A methionine sits on a helix of the target, a type II secretion system protein from Synechococcus sp. RSCCF101, with charged residues on the neighbouring turns. That helix, a nearby loop and a strand form the site for a 72-residue helical minibinder. All structures here are predictions, and changes in binding come from a computational model that rates those interfaces, with nothing measured.

Target sequence: MLLGSMALQASALQGRIQEVARWRSRQQEDALRSAAMDWLGRLNRSHGCLIDQASSDWSAGASRPCADAIQLAALQRVEGLDHNGQLLEWTPVPAAAGARLRLQLSGLPGPGSAGVQRQARFWVQLGPAPLRATGLQLEAVGGVGA

Starting binder: MDERDLEAMKRRIREEFSGPYAEERLRELEEFARRNREPETLEEFAEAFFEEHPSMWVLLYPIVEEDRRRRA

Folding the sequences together gives this model.
């Protein structure tokens, strides 16, 4: 009786712990997707000529007619609904009609009051004429518990 | 614009998000649709909506592309 009651209480506690973790994971993923969509929207709307260039190449002279230094600095920032972050990578893969997007957000739900930082990798689909981001797939989330 | 198209957009948002993020995206779509009755086609509606909410292009483009293919 007593051992069975303790096992039931431990199982119930583990279930509640798992529910909180799943909720946090879903909230983190929603925030990361939202930030990615917002960033891609800015790229599609204002900087379509940068889409086929890697972010490592954006400050080169070939990219300067497309965006000035202030605009390029703004594209390095990623903002979510309640979160701030940074662009880590934009790498077009023309042969696959897509691109790799990596970004980082801070202040996401997690253990502790300060929030957690997460990095995410997305595959982005690129549509033809005009060249625009037309799809988004979350592939990986990292930086948890680092 | 067809009510079926609006519902398809709402369904897509609910498939990708939950909680407050889904609520905010749905509210943006519903408010825009209420204010903008003039567009006759999904494409016209979508172009105007994406101008105001450019992030939605990435999520909802497949619905617009499917409509375009049906009309071609």
């Amino acid at each position: 009786m007593l051992l069975g009651s303790m096992a039931l209480q431990a199982s119930a506690l583990q279930g509640r712990i798992q529910e909180v973790a799943r909720w946090r994971s879903r909230q983190q993923e929603d925030a990361l997707r939202s930030a990615a969509m917002d960033w891609l929207g800015r790229l599609n709307r204002s900087h379509g000529c940068l889409i086929d260039q890697a972010s490592s190449d954006w400050s080169a002279g070939a990219s300067r007619p497309c965006a000035d230094a202030i605009q390029l600095a703004a594209l390095q920032r990623v903002e979510g609904l309640d979160h701030n972050g940074q662009l880590l990578e934009w790498t077009p893969v023309p042969a696959a009609a897509g691109a790799r997007l990596r970004l980082q957000l801070s202040g996401l739900p997690g253990p502790g009051s300060a929030g957690v930082q997460r990095q995410a990798r997305f595959w982005v689909q690129l549509g033809p004429a005009p060249l625009r981001a037309t799809g988004l797939q979350l592939e990986a989330v990292g930086g948890v518990g680092a | 614009m067809d009510e079926r198209d609006l519902e398809a957009m709402k369904r897509r948002i609910r498939e990708e998000f939950s909680g407050p993020y889904a609520e905010e995206r749905l509210r943006e779509l519903e408010e825009f649709a209420r204010r903008n009755r003039e567009p006759e086609t999904l494409e016209e509606f979508a172009e105007a909506f994406f101008e105001e909410h450019p992030s939605m292009w990435v999520l909802l483009y497949p619905i617009v592309e499917e409509d375009r293919r049906r009309r071609a």

Each step makes one or two mutations in the parent, the best binder up to that point.

## Step 1: Tyr21 and Val58

The binder's tyrosine 21 changes to leucine and valine 58 to phenylalanine. Tyr21 lies against target Asp30, Ala31, Ser34 and Leu81, and Val58 against Leu40 and Gly135. The variant is predicted to bind worse and is dropped. Phe58 reaches more of the target's strand and Met37, but Leu21 loses Ala31 and Ser34, and binder Ser55 loses its hydrogen bond to target Asp38. These losses may outweigh the added packing.

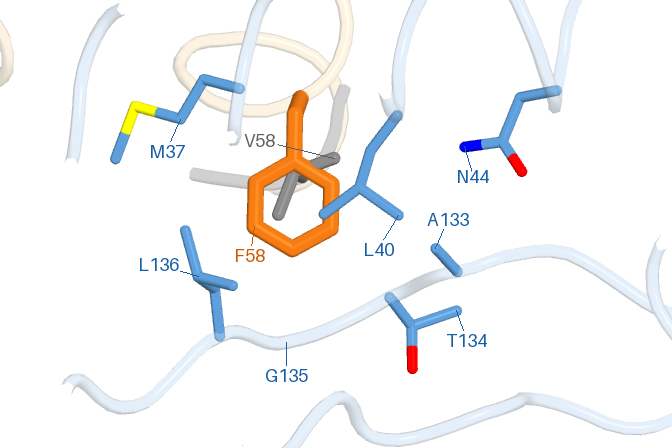
Valine 58 to phenylalanine near target Met37, Leu40 and Ala133 to Leu136, with the old side chain gray, the new one orange and target residues blue. Throughout, dashed lines are the polar contacts of just the one model drawn; the description keeps to bonds found in a majority of the models.

## Step 2: Ala46 and Ile63

Alanine 46 becomes leucine in the binder's third helix, and isoleucine 63 becomes phenylalanine in its fourth. Neither original residue steadily touches the target. The predicted effect is positive, and this variant becomes the parent. The new side chains also stay off the target, yet binder Val58 gains target Met37 and Leu136, while binder Glu51 loses its salt bridge to target Arg45. Altered packing within the binder is a possible cause.

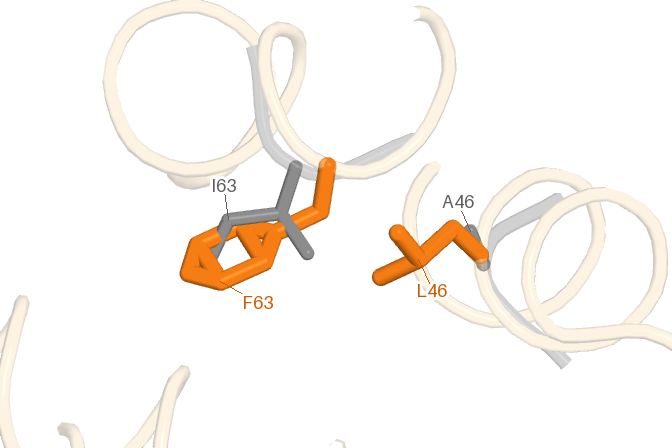
Alanine 46 to leucine and isoleucine 63 to phenylalanine, with no target residue close enough to draw.

## Step 3: Phe17 and Tyr21

The mutations are phenylalanine 17 to glutamate and tyrosine 21 to serine. Phe17, in a binder loop, covers target Asp30, Arg33, Ser34 and Met37, beside Tyr21's patch. The variant scores far below the parent and is discarded. No reliable complex emerges, plausibly because both rings are gone and a negative charge is introduced near Asp30.

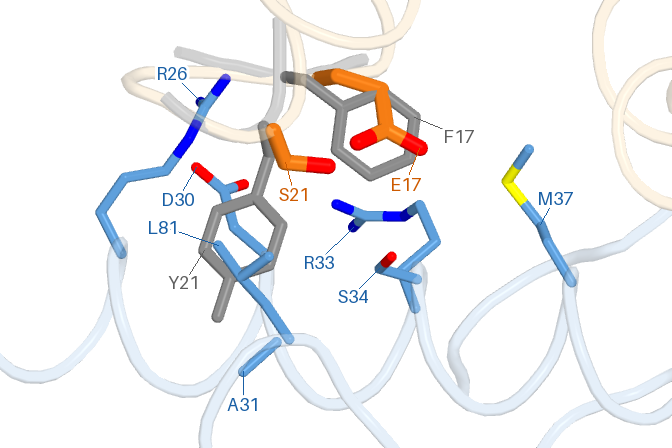
Phenylalanine 17 to glutamate and tyrosine 21 to serine, overlaid on the parent's pose near target Asp30, Arg33, Ser34, Met37 and Leu81.

## Step 4: Glu28

Glutamate 28, on the binder's second helix and without lasting target contact, changes to isoleucine. The variant is predicted to bind better and is carried forward. Ile28 stays clear of the target too, but target Arg45 regains its salt bridge with binder Glu51 and meets binder Trp57, while binder Ser55 leaves target Met37. The benefit appears to be indirect.

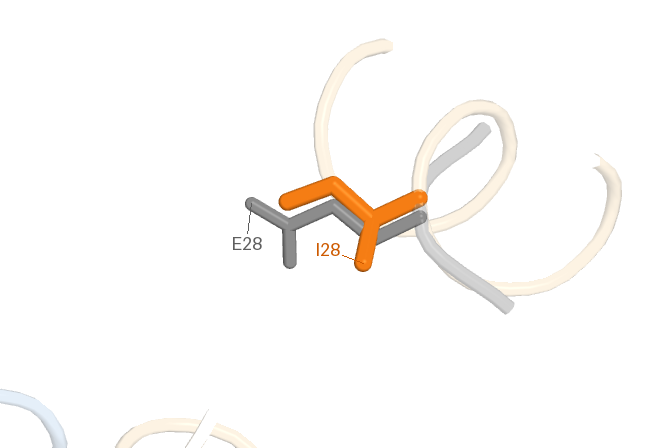
Glutamate 28 to isoleucine, with no target residue within drawing range.

## Step 5: Glu51 and Leu59

Binder glutamate 51 becomes alanine and leucine 59 becomes tyrosine. Glu51 holds target Arg45 by a salt bridge and a backbone hydrogen bond, and Leu59 rests on target Met37. The predicted effect is strongly negative, so the parent stays. The binder's placement becomes uncertain, which could reflect the lost charge pair, crowding at Met37, or both.

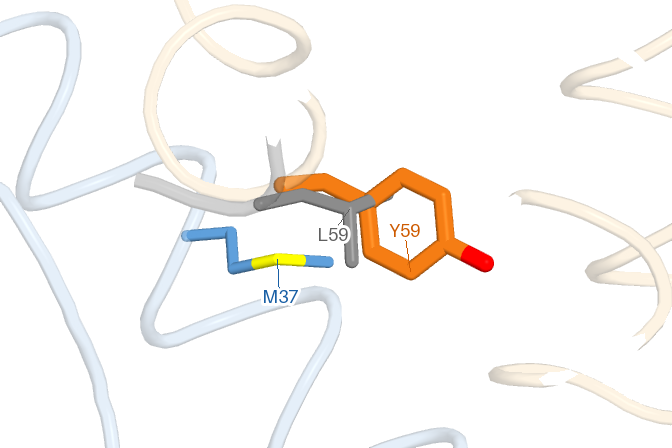
Leucine 59 to tyrosine beside target Met37.

## Step 6: Glu51 and Pro62

Glutamate 51 to isoleucine is combined with proline 62 to valine. Glu51 pairs with target Arg45, while Pro62, in the fourth helix, only grazes target Thr134. This variant is predicted to bind much worse and is rejected. Ile51 hardly reaches Arg45, binder Trp57 loses it, and Val62 has no steady target contact. Either mutation could be responsible.

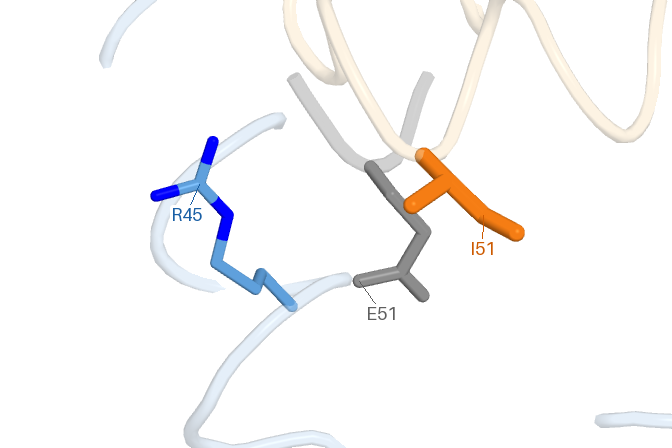
Glutamate 51 to isoleucine beside target Arg45.

## Step 7: Arg25 and Phe49

The binder's arginine 25 changes to tyrosine and phenylalanine 49 to leucine. Arg25 packs against target Ser34 and hydrogen-bonds to it, whereas Phe49 is off the interface. The variant scores above the parent and replaces it. Tyr25 preserves both Ser34 interactions and adds target Met37, while Leu49 remains out of contact. A ring against methionine is a plausible gain, though its share is not isolated.

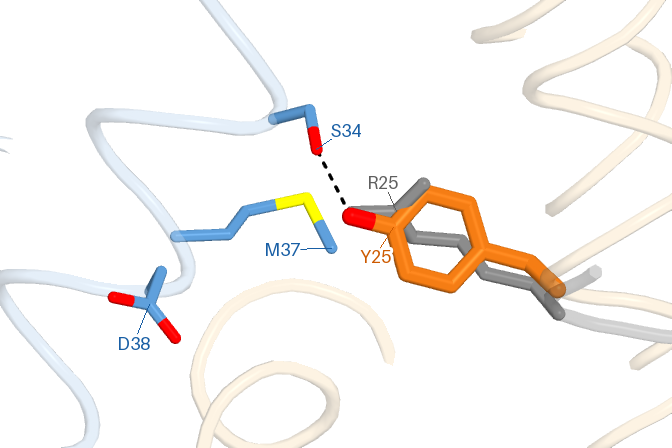
Arginine 25 to tyrosine near target Ser34, Met37 and Asp38.

## Step 8: Phe17 and Glu51

Phenylalanine 17, which spans the target helix from Asp30 to Met37, becomes arginine. Glutamate 51, the partner of target Arg45, becomes tyrosine. Predicted binding is far worse, and the parent is retained. No dependable pose is found. Arg17 may be a poor substitute for a nonpolar ring, especially near target Arg33.

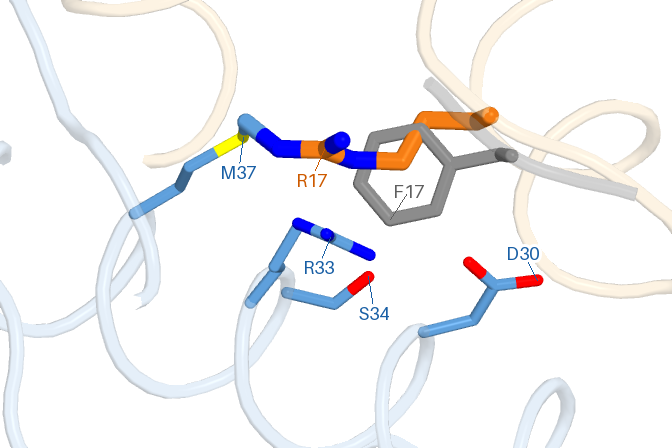
Phenylalanine 17 to arginine near target Asp30, Arg33, Ser34 and Met37.

## Step 9: Tyr21 and Val58

Tyrosine 21 changes to valine and valine 58 to aspartate. Tyr21 bridges the target's helix and Leu81, and Val58 now nestles among target Met37, Leu40 and Ala133 to Leu136. The variant scores far below the parent and is set aside. Its binding mode is unresolved. Burying aspartate in a largely nonpolar patch is probably costly, as may be losing the ring at 21.

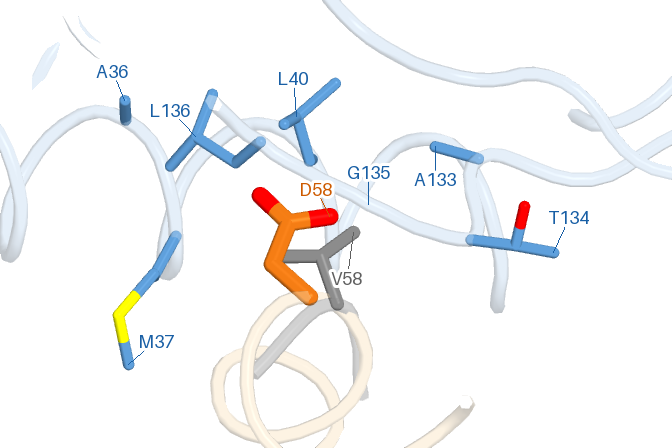
Valine 58 to aspartate, overlaid on the parent's pose near target Met37, Leu40 and Ala133 to Leu136.

## Step 10: Glu51

Glutamate 51, still bonded to target Arg45, changes to isoleucine alone. Predicted binding is essentially unchanged, and the parent stays. Ile51 merely brushes Arg45, so the salt bridge seems dispensable. This shifts suspicion toward the partner mutations in steps 5, 6 and 8, particularly proline 62 to valine, although steps 5 and 6 use an earlier parent.

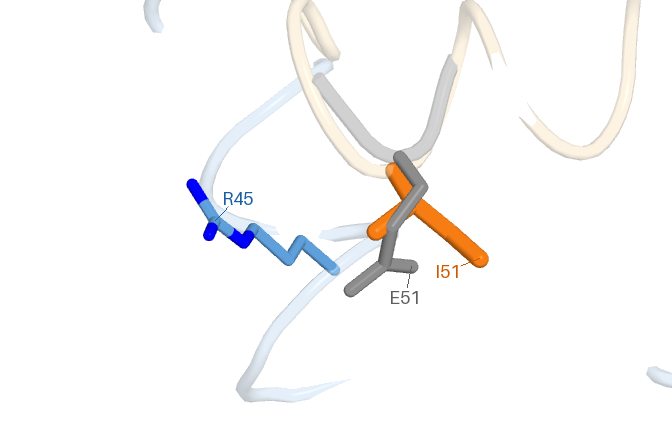
Glutamate 51 to isoleucine, on its own, beside target Arg45.

## Step 11: Arg4 and Val58

Arginine 4, off the interface in the first helix, becomes glutamate, and valine 58, between the target's helix and strand, becomes threonine. The variant scores level with the parent and is not adopted. Thr58 retains target Leu40 and Ala133 to Gly135 but loses Met37 and Leu136. Its valine-like shape probably explains the tolerance.

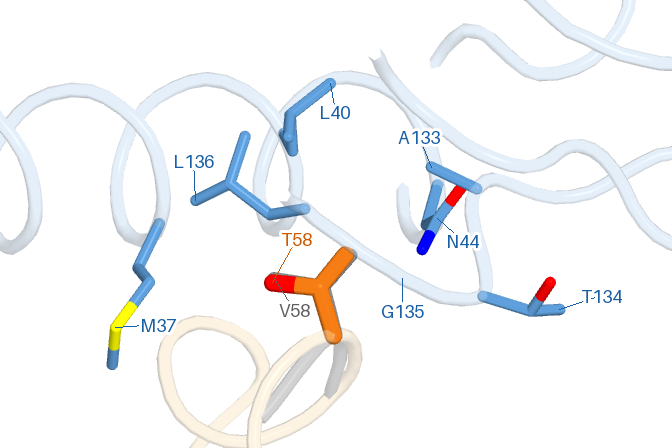
Valine 58 to threonine near target Met37, Leu40 and Ala133 to Leu136.

## Step 12: Ser55

Binder serine 55, which sits against target Asp38, changes to lysine. The predicted effect is neutral, leaving the parent in place. Lys55 touches Asp38 without forming a salt bridge. Binder Tyr25 and Val58 both lose target Met37, and Val58 also loses Thr134, so any attraction between the charges may be offset.

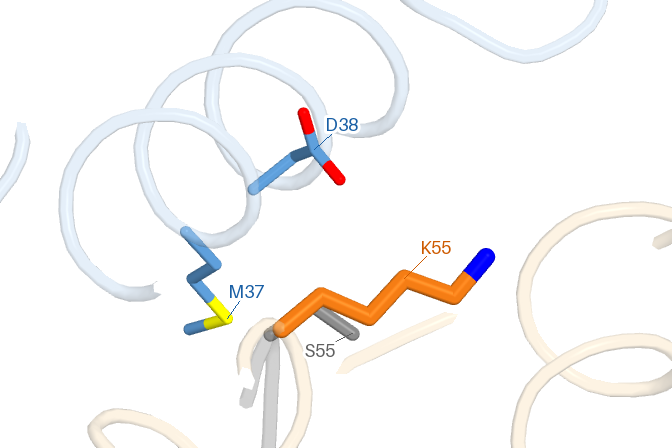
Serine 55 to lysine near target Met37 and Asp38.

## Step 13: Tyr25 and Leu59

Tyrosine 25 becomes isoleucine and leucine 59 becomes phenylalanine. Both original side chains touch target Met37, and Tyr25 also hydrogen-bonds to target Ser34. The variant is predicted to bind far worse and is dropped. It has no well-defined pose. Isoleucine cannot supply that side-chain hydrogen bond, and a ring at 59 may crowd Met37, as suspected in step 5.

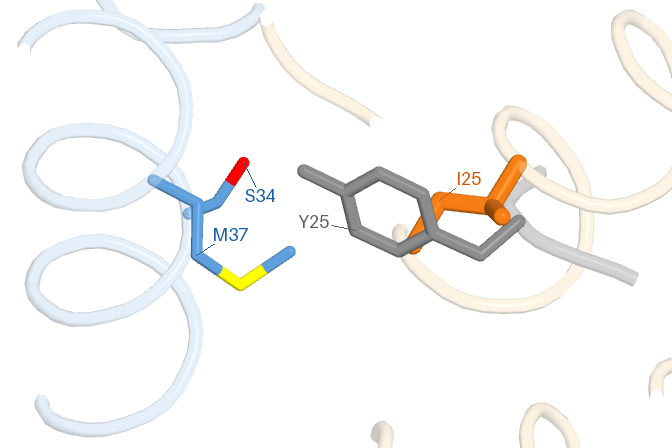
Tyrosine 25 to isoleucine near target Ser34 and Met37.

## Step 14: Ser18 and Ser55

Serine 18 changes to aspartate and serine 55 to tyrosine. Ser18, in the binder's loop, hydrogen-bonds to target Asp30 through backbone and side chain, while Ser55 adjoins target Asp38. The predicted effect is negative, and the parent stands. Asp18 keeps the backbone bond and gains a salt bridge to target Arg26, but gives up the side-chain bond and brings like charges together. Tyr55 trades Asp38 for Met37, and binder Trp57 loses target Asn44. The new charge pair apparently does not compensate.

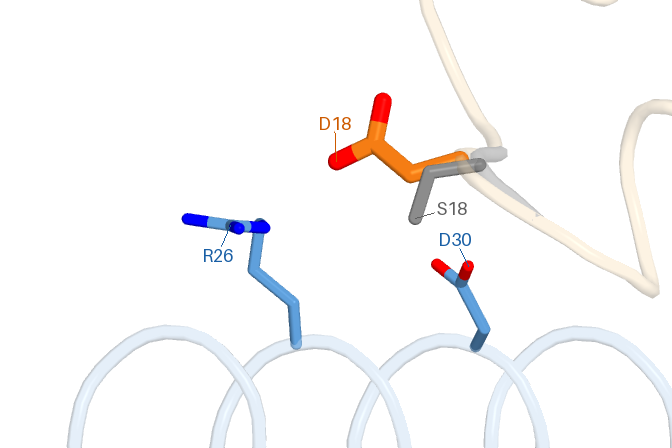
Serine 18 to aspartate near target Arg26 and Asp30.

## Step 15: Phe17 and Tyr61

Phenylalanine 17 becomes threonine and tyrosine 61 becomes arginine. Phe17 lies along the target helix, and Tyr61 leans on Thr134 in the target strand. Scoring far below the parent, the variant is discarded. It cannot be placed with confidence. Every replacement of Phe17 shares this result, suggesting that the ring matters, although each comes with a second mutation.

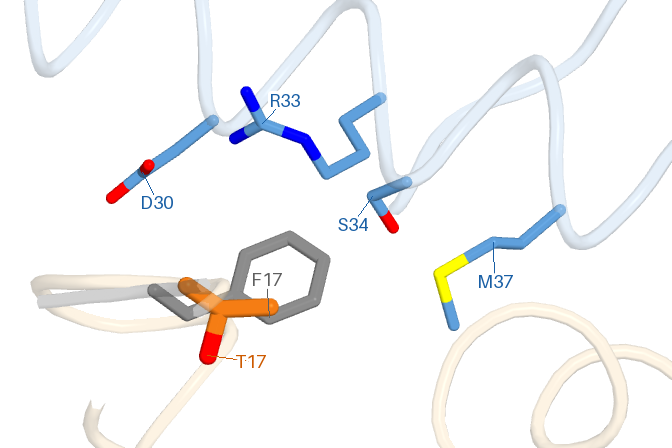
Phenylalanine 17 to threonine, overlaid on the parent's pose near target Asp30, Arg33, Ser34 and Met37.

## Step 16: Ser55 and Tyr61

Serine 55, next to target Asp38, changes to isoleucine, and tyrosine 61, on target Thr134, to histidine. The predicted effect is strongly negative, so neither is kept. Ile55 touches Met37 and Asp38, and His61 still meets Thr134. However, binder Tyr25, Trp57 and Val58 lose target Met37, Asn44 and Thr134, respectively. Step 12 tolerates similar losses, so contacts alone do not explain so large a drop.

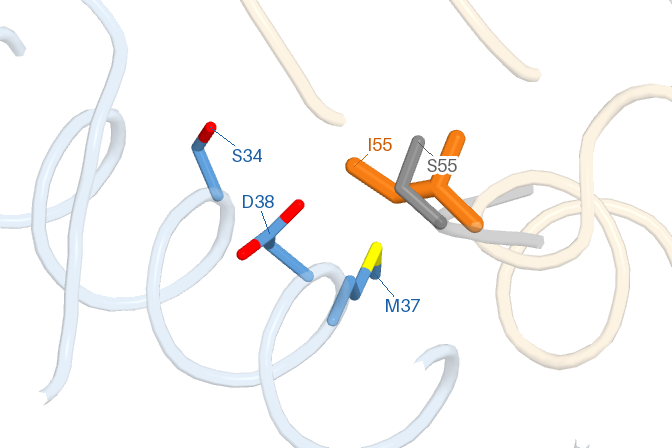
Serine 55 to isoleucine near target Ser34, Met37 and Asp38.

## Step 17: Tyr25 and Val58

The mutations are tyrosine 25 to tryptophan and valine 58 to tryptophan. Tyr25 contacts target Ser34 and Met37, and Val58 fills the space between Met37, Leu40 and the strand. The variant is predicted to bind much worse and is rejected. No convincing complex forms in the model, possibly because the large rings overfill the space around Met37.

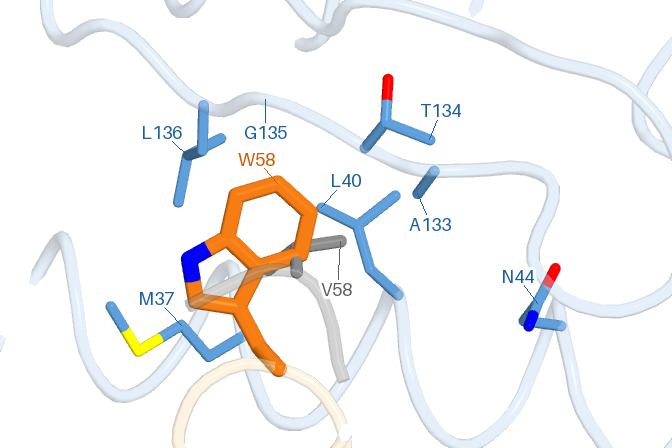
Valine 58 to tryptophan near target Met37, Leu40 and Ala133 to Leu136.

## The design and its site

The best design comes from step 7 and carries Tyr25, Ile28, Leu46, Leu49 and Phe63. It is predicted to bind far better than the starting binder, with a confidently modelled interface.

Final binder: MDERDLEAMKRRIREEFSGPYAEEYLRILEEFARRNREPETLEEFLEALFEEHPSMWVLLYPFVEEDRRRRA

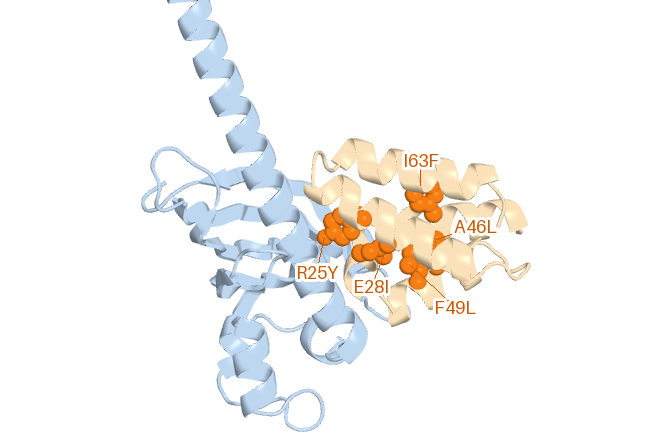
The final complex, with the target pale blue, the binder pale orange and side chains that differ from the start as orange spheres.

The predictions favor aromatic binder residues at 17, 21 and 25 along the target helix from Asp30 to Met37, with Tyr25 also hydrogen-bonding to Ser34. Beside them, binder Glu16 pairs with target Arg33, and Ser18 bonds to Asp30. On the binder's fourth helix, they favor a compact, uncharged residue at 58, leucine at 59 against target Met37, tyrosine at 61 against Thr134, and proline at 62. Binder Pro54 and Trp57 add packing but are never varied. Glu51 can give way to isoleucine, and Ser55 to lysine, without predicted gain or loss. Nonpolar substitutions away from the interface can also help.

The predictions disfavor losing the rings at 17 and 21, placing aspartate at 18 or 58, and adding aromatic bulk at 55, 58 or 59. These cautions rest on paired mutations, so the contribution of each position remains an inference.